Reading a nanobody interface on a bacterial DUF4864 domain, one mutation at a time

The chemical problem here was a mixed surface. The target, a DUF4864 domain-containing protein from bacteria, offered a greasy patch built from V86, L102, V104, P110, I112 and I135. Around it sat charge of both signs: R84 and K133 on strands, E89 and D91 nearby. A binder had to cover the grease without leaving the charges unanswered.

Target sequence: MRWFYAVCMGWCLLPLWTQAQDLTANDRVAIRTVIEQQIEAFRRDDAAAAFSYASAAIQQQFETPERFMRMVKTAYQPVYRPRRVVFQEIDETASVPIQPVLLVGPDGVPVIALYPMRQETDGVWRIDGCYLKAIKQERL

The starting binder was a nanobody, numbered here straight along its chain. In its modelled complex, F33, F57, M97, I100 and L102 covered much of the greasy patch, while E55 paired with the target's R84 and R29 with its E89.

Starting nanobody sequence: QVQLQESGGGLVQAGGSLRLSCAASGSKRPPFFMGWYRQAPGKQREFVAISANGETFYAGSVKGRFTISRDNAKNTVYLQMNSLEPEDTAVYYCNVMDGITLYWGQGTQVTVSA

In silico complex, binder last:
Amino acid sequence: MRWFYAVCMGWCLLPLWTQAQDLTANDRVAIRTVIEQQIEAFRRDDAAAAFSYASAAIQQQFETPERFMRMVKTAYQPVYRPRRVVFQEIDETASVPIQPVLLVGPDGVPVIALYPMRQETDGVWRIDGCYLKAIKQERL
Amino acid sequence: QVQLQESGGGLVQAGGSLRLSCAASGSKRPPFFMGWYRQAPGKQREFVAISANGETFYAGSVKGRFTISRDNAKNTVYLQMNSLEPEDTAVYYCNVMDGITLYWGQGTQVTVSA
């Protein structure tokens, strides 16, 4: 009976796990598309659709589409009802891609929304947060 | 990293014109976002005009009188201010976004006398 230690470790020709440090052109389109689709879902007041574009972590945090929609309506008016939506250059220097978007909400005051993006295990890009950045000088 | 150099402020009579300039350096590409804000004494800094990704935006109080433009070859944004009113008196600040960081200039004083 031949016993061999087929040491597959030295012979693993499997592709190296590539970190998603460089986005493809298709990734950039997918990121923009999912954000646009969530904004459109807000315009229709489609809480289930809007919630479905959020990452699993965000969905776990808010538990239900209705709780999520209520938070967006009360705290994120420029995202809920933007008059203008202008995508900026994606930032790839952080540990995850961040999509900046210039939003003009109902008050006519421009803000920057920062969207951390996550490609989940199903290969789909989802929104892993939204941070409204006022356009003002930071205080020290 | 990004440095902003503003110019063109000064004293002008009501009804007059000024052109502000802001040159950005230390960026490898023309910023997608360049803007003008202003702050009058005792007031919060307020939005004036933004140029972002080929689109322009104006505060209601300046629309039709002010024009933002840019020269990407020089990484410079301009604010043409016409039909100036005393209410336009403020320190004018340019800003740019590089990555996710906002950079601000030091400001240039605009004073409109009656």

Every structure and every verdict below came from a structure prediction model's view of the interface; nothing was measured in the lab. Each round was compared with the parent sequence, meaning the best design so far.

1. Round one combined A52→Y + F32→D, in CDR2 and CDR1, and the pair was predicted to impair binding severely. In the parent sequence, F32 lay against the target's Q88 and E89, while A52 only grazed V86, Q88 and L102. With both mutations, the model no longer placed the nanobody with confidence. An acidic residue beside the acidic E89 is a plausible problem, but so is the added bulk at 52, and the pair cannot separate them. The parent sequence stayed as it was.

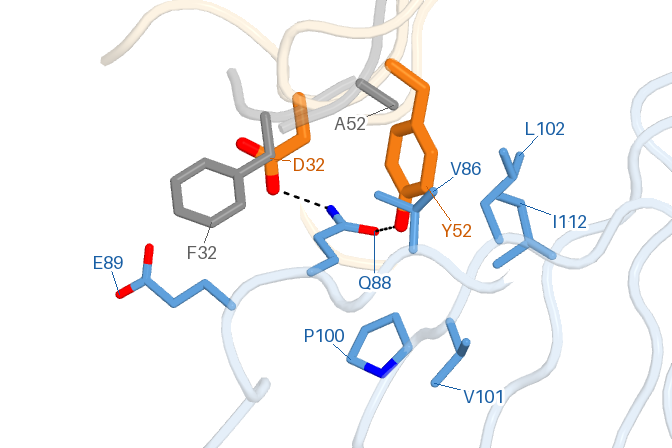
The nanobody mutations A52→Y and F32→D near the target's V86, Q88, E89 and L102, with the old side chains in gray, the new ones in orange and the target's residues in blue. In every panel, a dashed line is a polar contact in that particular model; only those that persist from model to model count as bonds in the text.

2. Round two tested position 52 alone, with A52→L. Binding was again predicted to be severely impaired, and the confident placement was lost. The alanine had made only light contact with the target's V86, Q88 and L102. Leucine is greasy, as is much of that surroundings, so polarity is an unlikely culprit; the likelier inference is that the larger side chain did not fit. Alanine was kept.

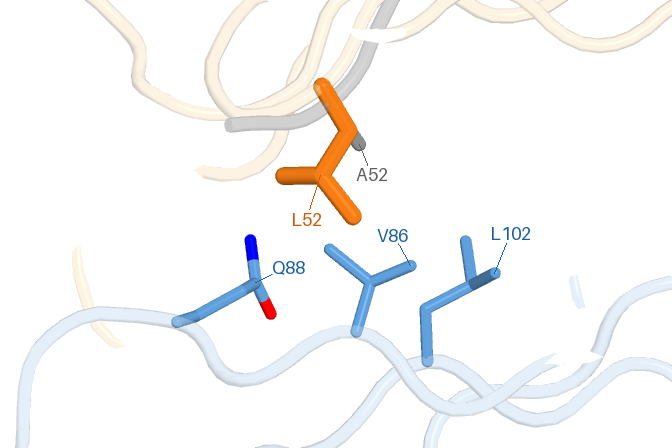
The nanobody mutation A52→L beside the target's V86, Q88 and L102.

3. Round three moved to CDR3 with D98→R + I100→L, and this pair was predicted to improve binding. Residue 98 had no steady contact with the target before or after, so its part is unexplained. At 100, isoleucine had rested on the target's D91 and L114; leucine rested on D91 and I98, and its backbone gained a hydrogen bond to K133. That bond may have helped, though the credit cannot be divided. Both mutations were carried forward.

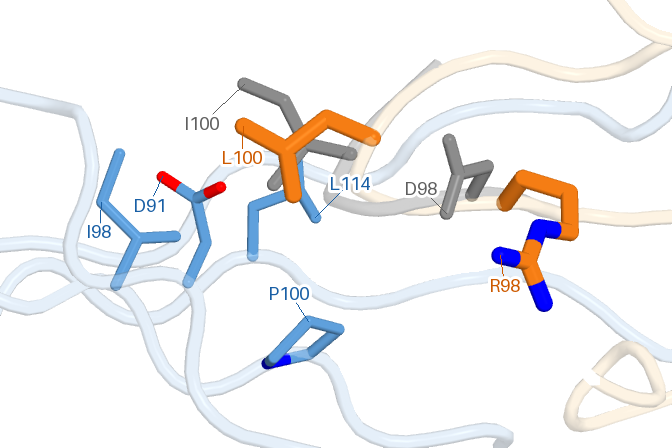
The nanobody mutations I100→L and D98→R near the target's D91, I98, P100 and L114.

4. Round four was a subtle swap in CDR3, L102→I, and by itself it was predicted to improve binding. Both side chains packed against the target's K133 and I135, so the direct contacts hardly explain the gain. Elsewhere, R29 regained its salt bridge with E89, while the backbone of L100 lost its hydrogen bond to K133. Leucine and isoleucine are equal in size and differ only in shape, which may be what mattered. I102 joined the parent sequence.

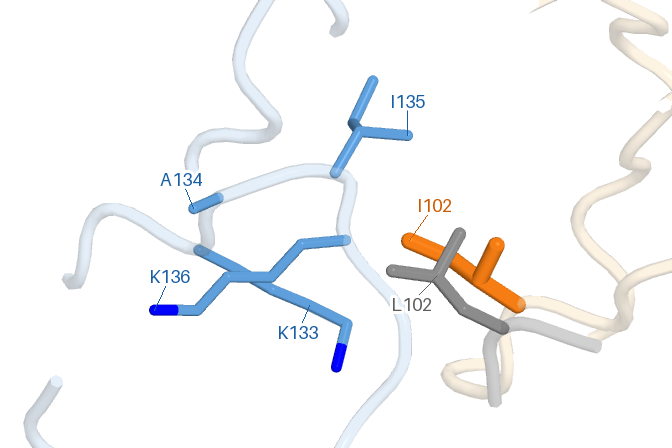
The nanobody mutation L102→I near the target's K133, A134, I135 and K136.

5. Round five placed a positive charge in CDR2 with N53→K, and predicted binding barely moved. Asparagine had only brushed the target's V86. Lysine packed on V86 and its side chain formed a hydrogen bond to the backbone of F87, yet R29 lost its salt bridge with E89. One inference is that the gain and the loss roughly cancelled. The mutation was not kept.

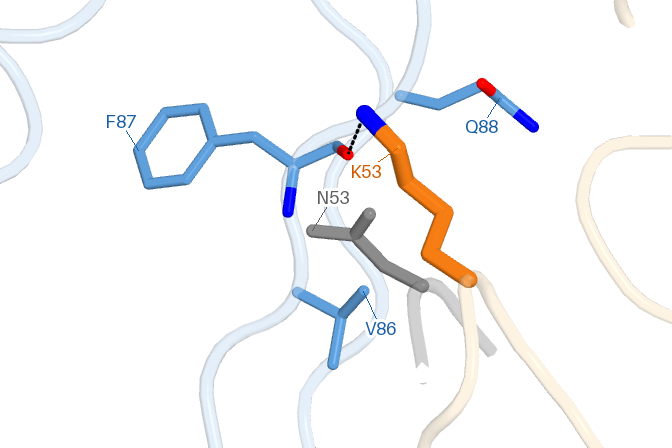
The nanobody mutation N53→K beside the target's V86, F87 and Q88.

6. Round six paired F57→L in CDR2 with L100→Y in CDR3, and the predicted binding was about the same. At 57, phenylalanine had covered the target's R84, V86 and V104; leucine covered R84 and L102. At 100, tyrosine gained a hydrogen bond to D91, and its backbone formed one to K133. The R29 salt bridge with E89 disappeared. New polar contacts may have been offset by that loss, but the two mutations cannot be judged separately. Neither went forward.

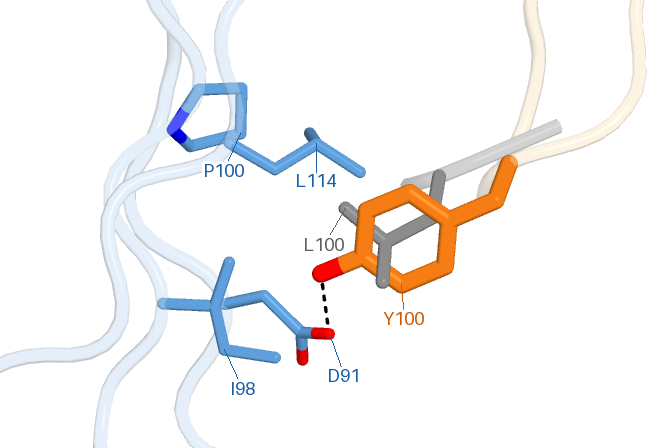
The nanobody mutation L100→Y near the target's D91, I98, P100 and L114.

7. Round seven, F32→Q + I102→F, also left predicted binding essentially unchanged. In CDR1, F32 had rested on the target's Q88; glutamine turned to E89, with a side-chain hydrogen bond to its backbone. In CDR3, phenylalanine kept the contacts with K133 and I135 and added I112, while the neighboring F33 lost its own contact with I112. The ring at 102 may simply have taken over surface that F33 had covered. The parent sequence kept F32 and I102.

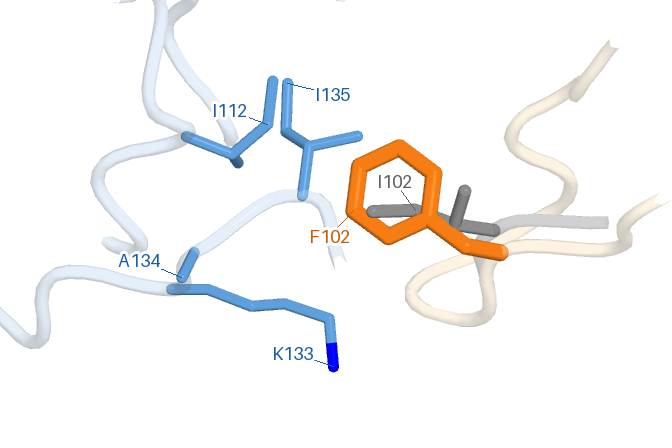
The nanobody mutation I102→F near the target's I112, K133, A134 and I135.

8. Round eight tried E55→D in CDR2 with G99→Q in CDR3, and together they were predicted to impair binding. E55 had been in light touch with the target's R84 and V86; aspartate, one carbon shorter, kept only a light touch on V86. G99 had grazed D91, and glutamine held no steady contact at all. The shorter acid's reduced reach toward R84 is a reasonable inference, but glutamine could equally be to blame. Both mutations were dropped.

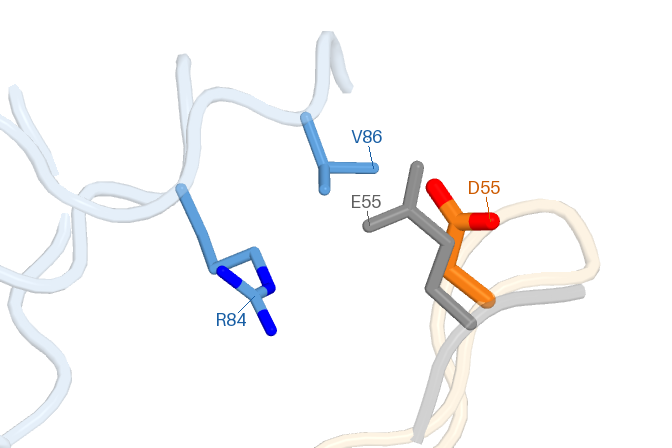
The nanobody mutation E55→D beside the target's R84 and V86.

9. Round nine introduced F57→E + R98→L, and the pair was predicted to improve binding. In CDR2, phenylalanine had packed on the target's R84, V86 and V104; glutamate formed a salt bridge with R84 and still touched V104. Opposite charges make that a sensible exchange. Residue 98, in CDR3, again had no steady contact, so nothing visible explains its share. F32 also gained contact with L102, and L100 with P100. E57 and L98 entered the parent sequence.

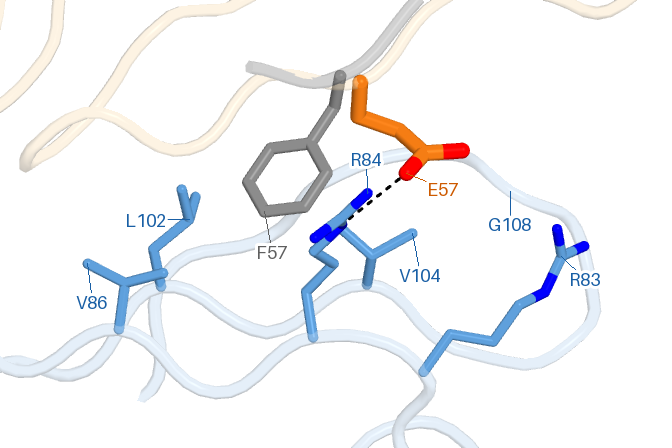
The nanobody mutation F57→E near the target's R83, R84, V86, L102, V104 and G108.

10. Round ten, F32→L + G99→E, was predicted to impair binding severely. In this parent sequence F32 covered the target's V86, F87, Q88 and L102, and the backbone of G99 made a hydrogen bond to Q88. After the change no placement was trustworthy. Glutamate at 99 would bring negative charge into the neighborhood of the target's E89 and D91, a possible cause, though the loss of the aromatic ring at 32 may have contributed. The phenylalanine and glycine stayed.

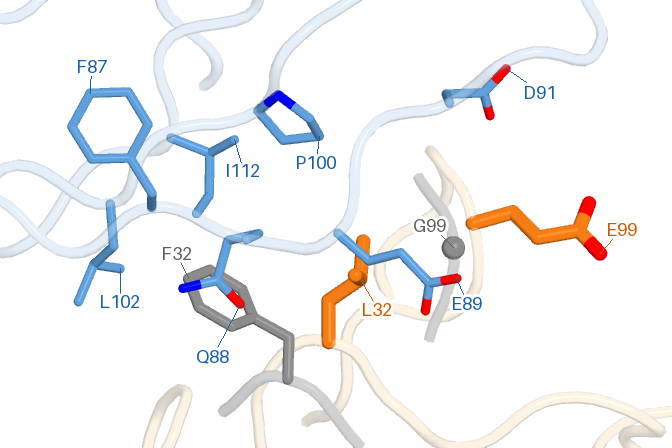
The nanobody mutations F32→L and G99→E near the target's F87, Q88, E89, D91 and L102.

11. Round eleven changed one CDR3 residue, N95→K, and predicted binding was severely impaired. Asparagine had only touched the target's I135 lightly, so the lost contact explains little. Lysine is longer and charged, and the inference is that this spot beside a greasy residue had no place for it. N95 was retained.

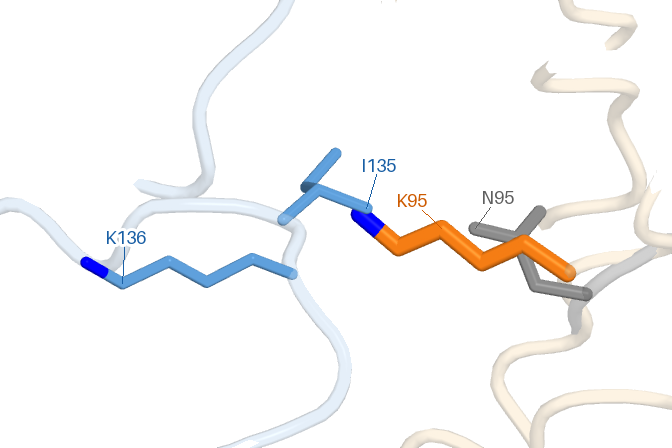
The nanobody mutation N95→K laid onto the earlier design's pose, near the target's I135 and K136.

12. Round twelve trimmed CDR2 in two places, I50→A + T56→S, and was predicted to impair binding severely. I50 had packed on the target's L102 and P110, while the backbone of T56 made a hydrogen bond to R84. Alanine offers far less greasy surface than isoleucine, which may account for much of the damage, but the serine was never tested alone. The parent sequence was unchanged.

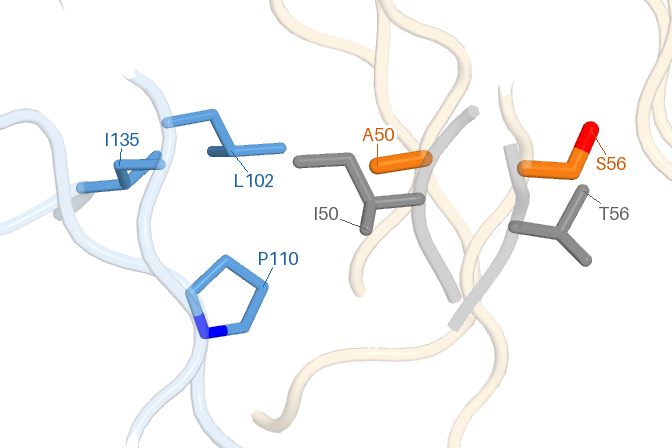
The nanobody mutations I50→A and T56→S near the target's L102, P110 and I135.

13. Round thirteen joined E55→W in CDR2 to M97→Q in CDR3, and the prediction was a severe impairment of binding. E55 had held a salt bridge with the target's R84 and packed on V86; M97 had packed on I112. Tryptophan cannot supply the negative charge, and glutamine puts a polar group where a greasy one had been. Either could have hurt, and the round does not say which. E55 and M97 remained.

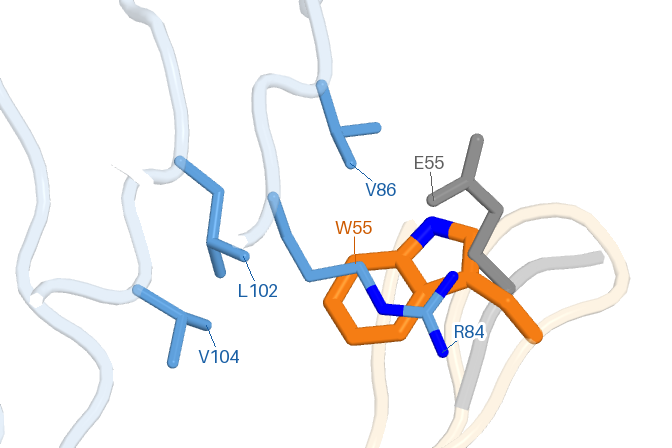
The nanobody mutation E55→W near the target's R84, V86, L102 and V104.

14. Round fourteen isolated a polar swap in CDR3, I102→N, and it was predicted to impair binding severely. Isoleucine had packed on the target's I135, and with asparagine the confident placement vanished. The natural inference is that a polar side chain was a poor partner for that greasy residue. I102 was kept.

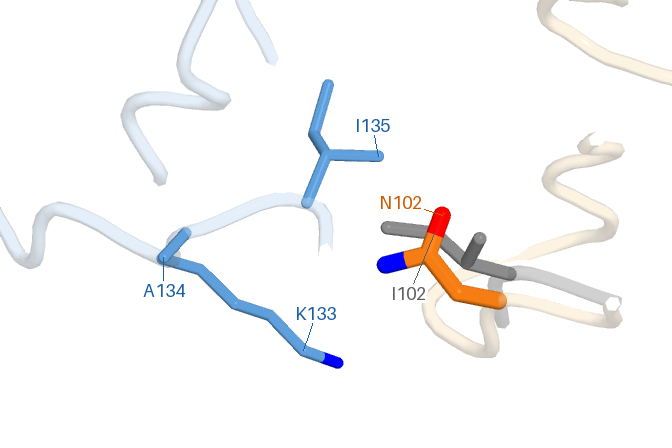
The nanobody mutation I102→N near the target's K133, A134 and I135.

15. Round fifteen combined G99→I + I102→Y, both in CDR3, and binding was predicted to be severely impaired. The backbone of G99 had bonded to the target's Q88, and I102 had packed on I135. Both new side chains are larger than the old ones, so crowding is a fair suspicion, without showing which did the harm. The parent sequence held.

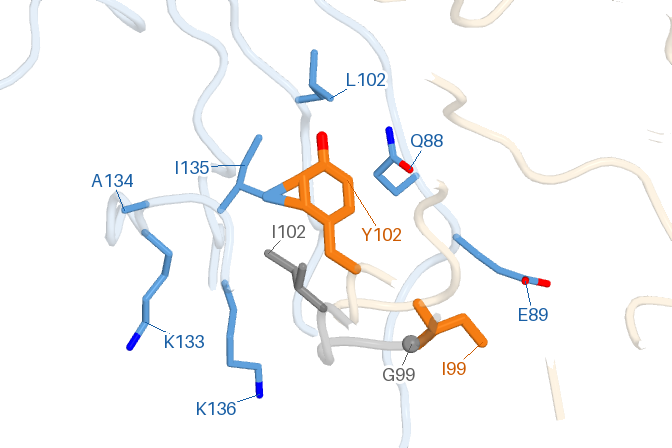
The nanobody mutations I102→Y and G99→I near the target's Q88, E89, K133 and I135.

16. Round sixteen exchanged greasy for greasy, F33→I in CDR1 with M97→L in CDR3, and it too was predicted to impair binding severely. L97 kept the contact with the target's I112 and added I135. I33, however, left those two residues for Q88 and L102, and F32 lost its contacts with F87, Q88 and L102. Losing the broad ring at 33 may have unsettled CDR1, though the pair leaves this open. Neither mutation was adopted.

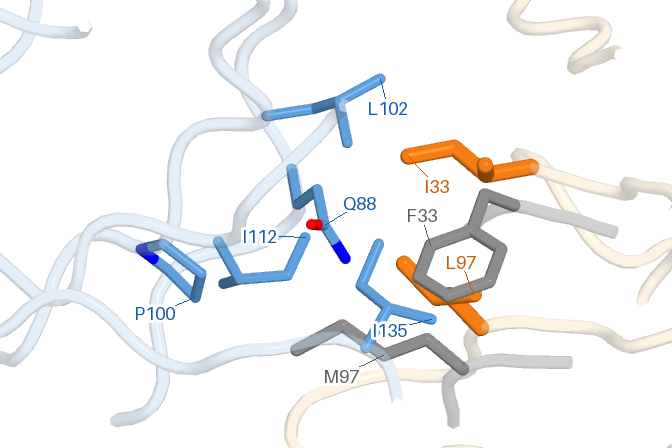
The nanobody mutations F33→I and M97→L near the target's Q88, P100, L102, I112 and I135.

The best design was therefore the one from round nine. It carried D98→L + I100→L + L102→I + F57→E relative to the start, and was predicted to bind far better than the starting nanobody.

Best nanobody sequence: QVQLQESGGGLVQAGGSLRLSCAASGSKRPPFFMGWYRQAPGKQREFVAISANGETEYAGSVKGRFTISRDNAKNTVYLQMNSLEPEDTAVYYCNVMLGLTIYWGQGTQVTVSA

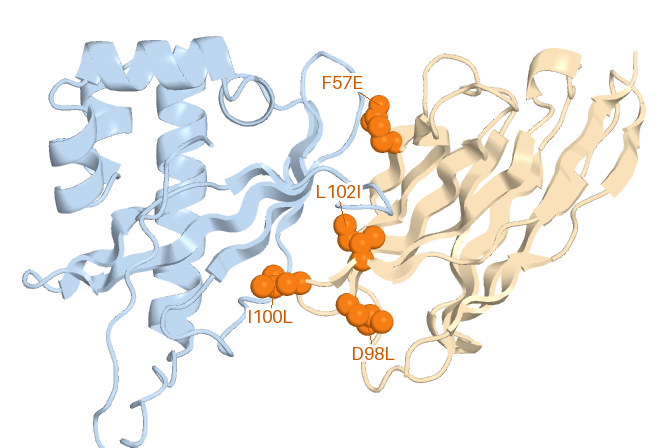
The whole complex, with the target in pale blue, the nanobody in pale orange and the side chains that differ from the start as orange spheres.

So what does this target want from a binder? The predictions favor a greasy core with acids at its edge. Position 102 gave the clearest lesson: isoleucine was preferred over leucine, and asparagine was predicted to be ruinous. Phenylalanine there was tolerated alongside F32→Q, while tyrosine failed alongside G99→I, so aromatic residues remain uncertain. I50, F33 and M97 also covered greasy target surface, and every pair that altered them was predicted to do badly, which argues for keeping them, if not for blaming each one.

Facing the target's R84, the predictions favor acids. E55 should stay, since both pairs that replaced it were predicted to do worse, and E57 arrived in a pair that did better. Position 52 should stay small, as leucine alone was enough to upset the model. N95 should not become lysine. G99 is best left as glycine, with the caution that it was only ever changed in company. Position 53 looked more forgiving, since lysine neither helped nor hurt. Position 32 was mixed: phenylalanine served well and glutamine was tolerated in one pair, but aspartate and leucine each appeared in pairs that failed. Residue 98 improved the prediction twice in company without steadily touching the target, and the contacts do not say why.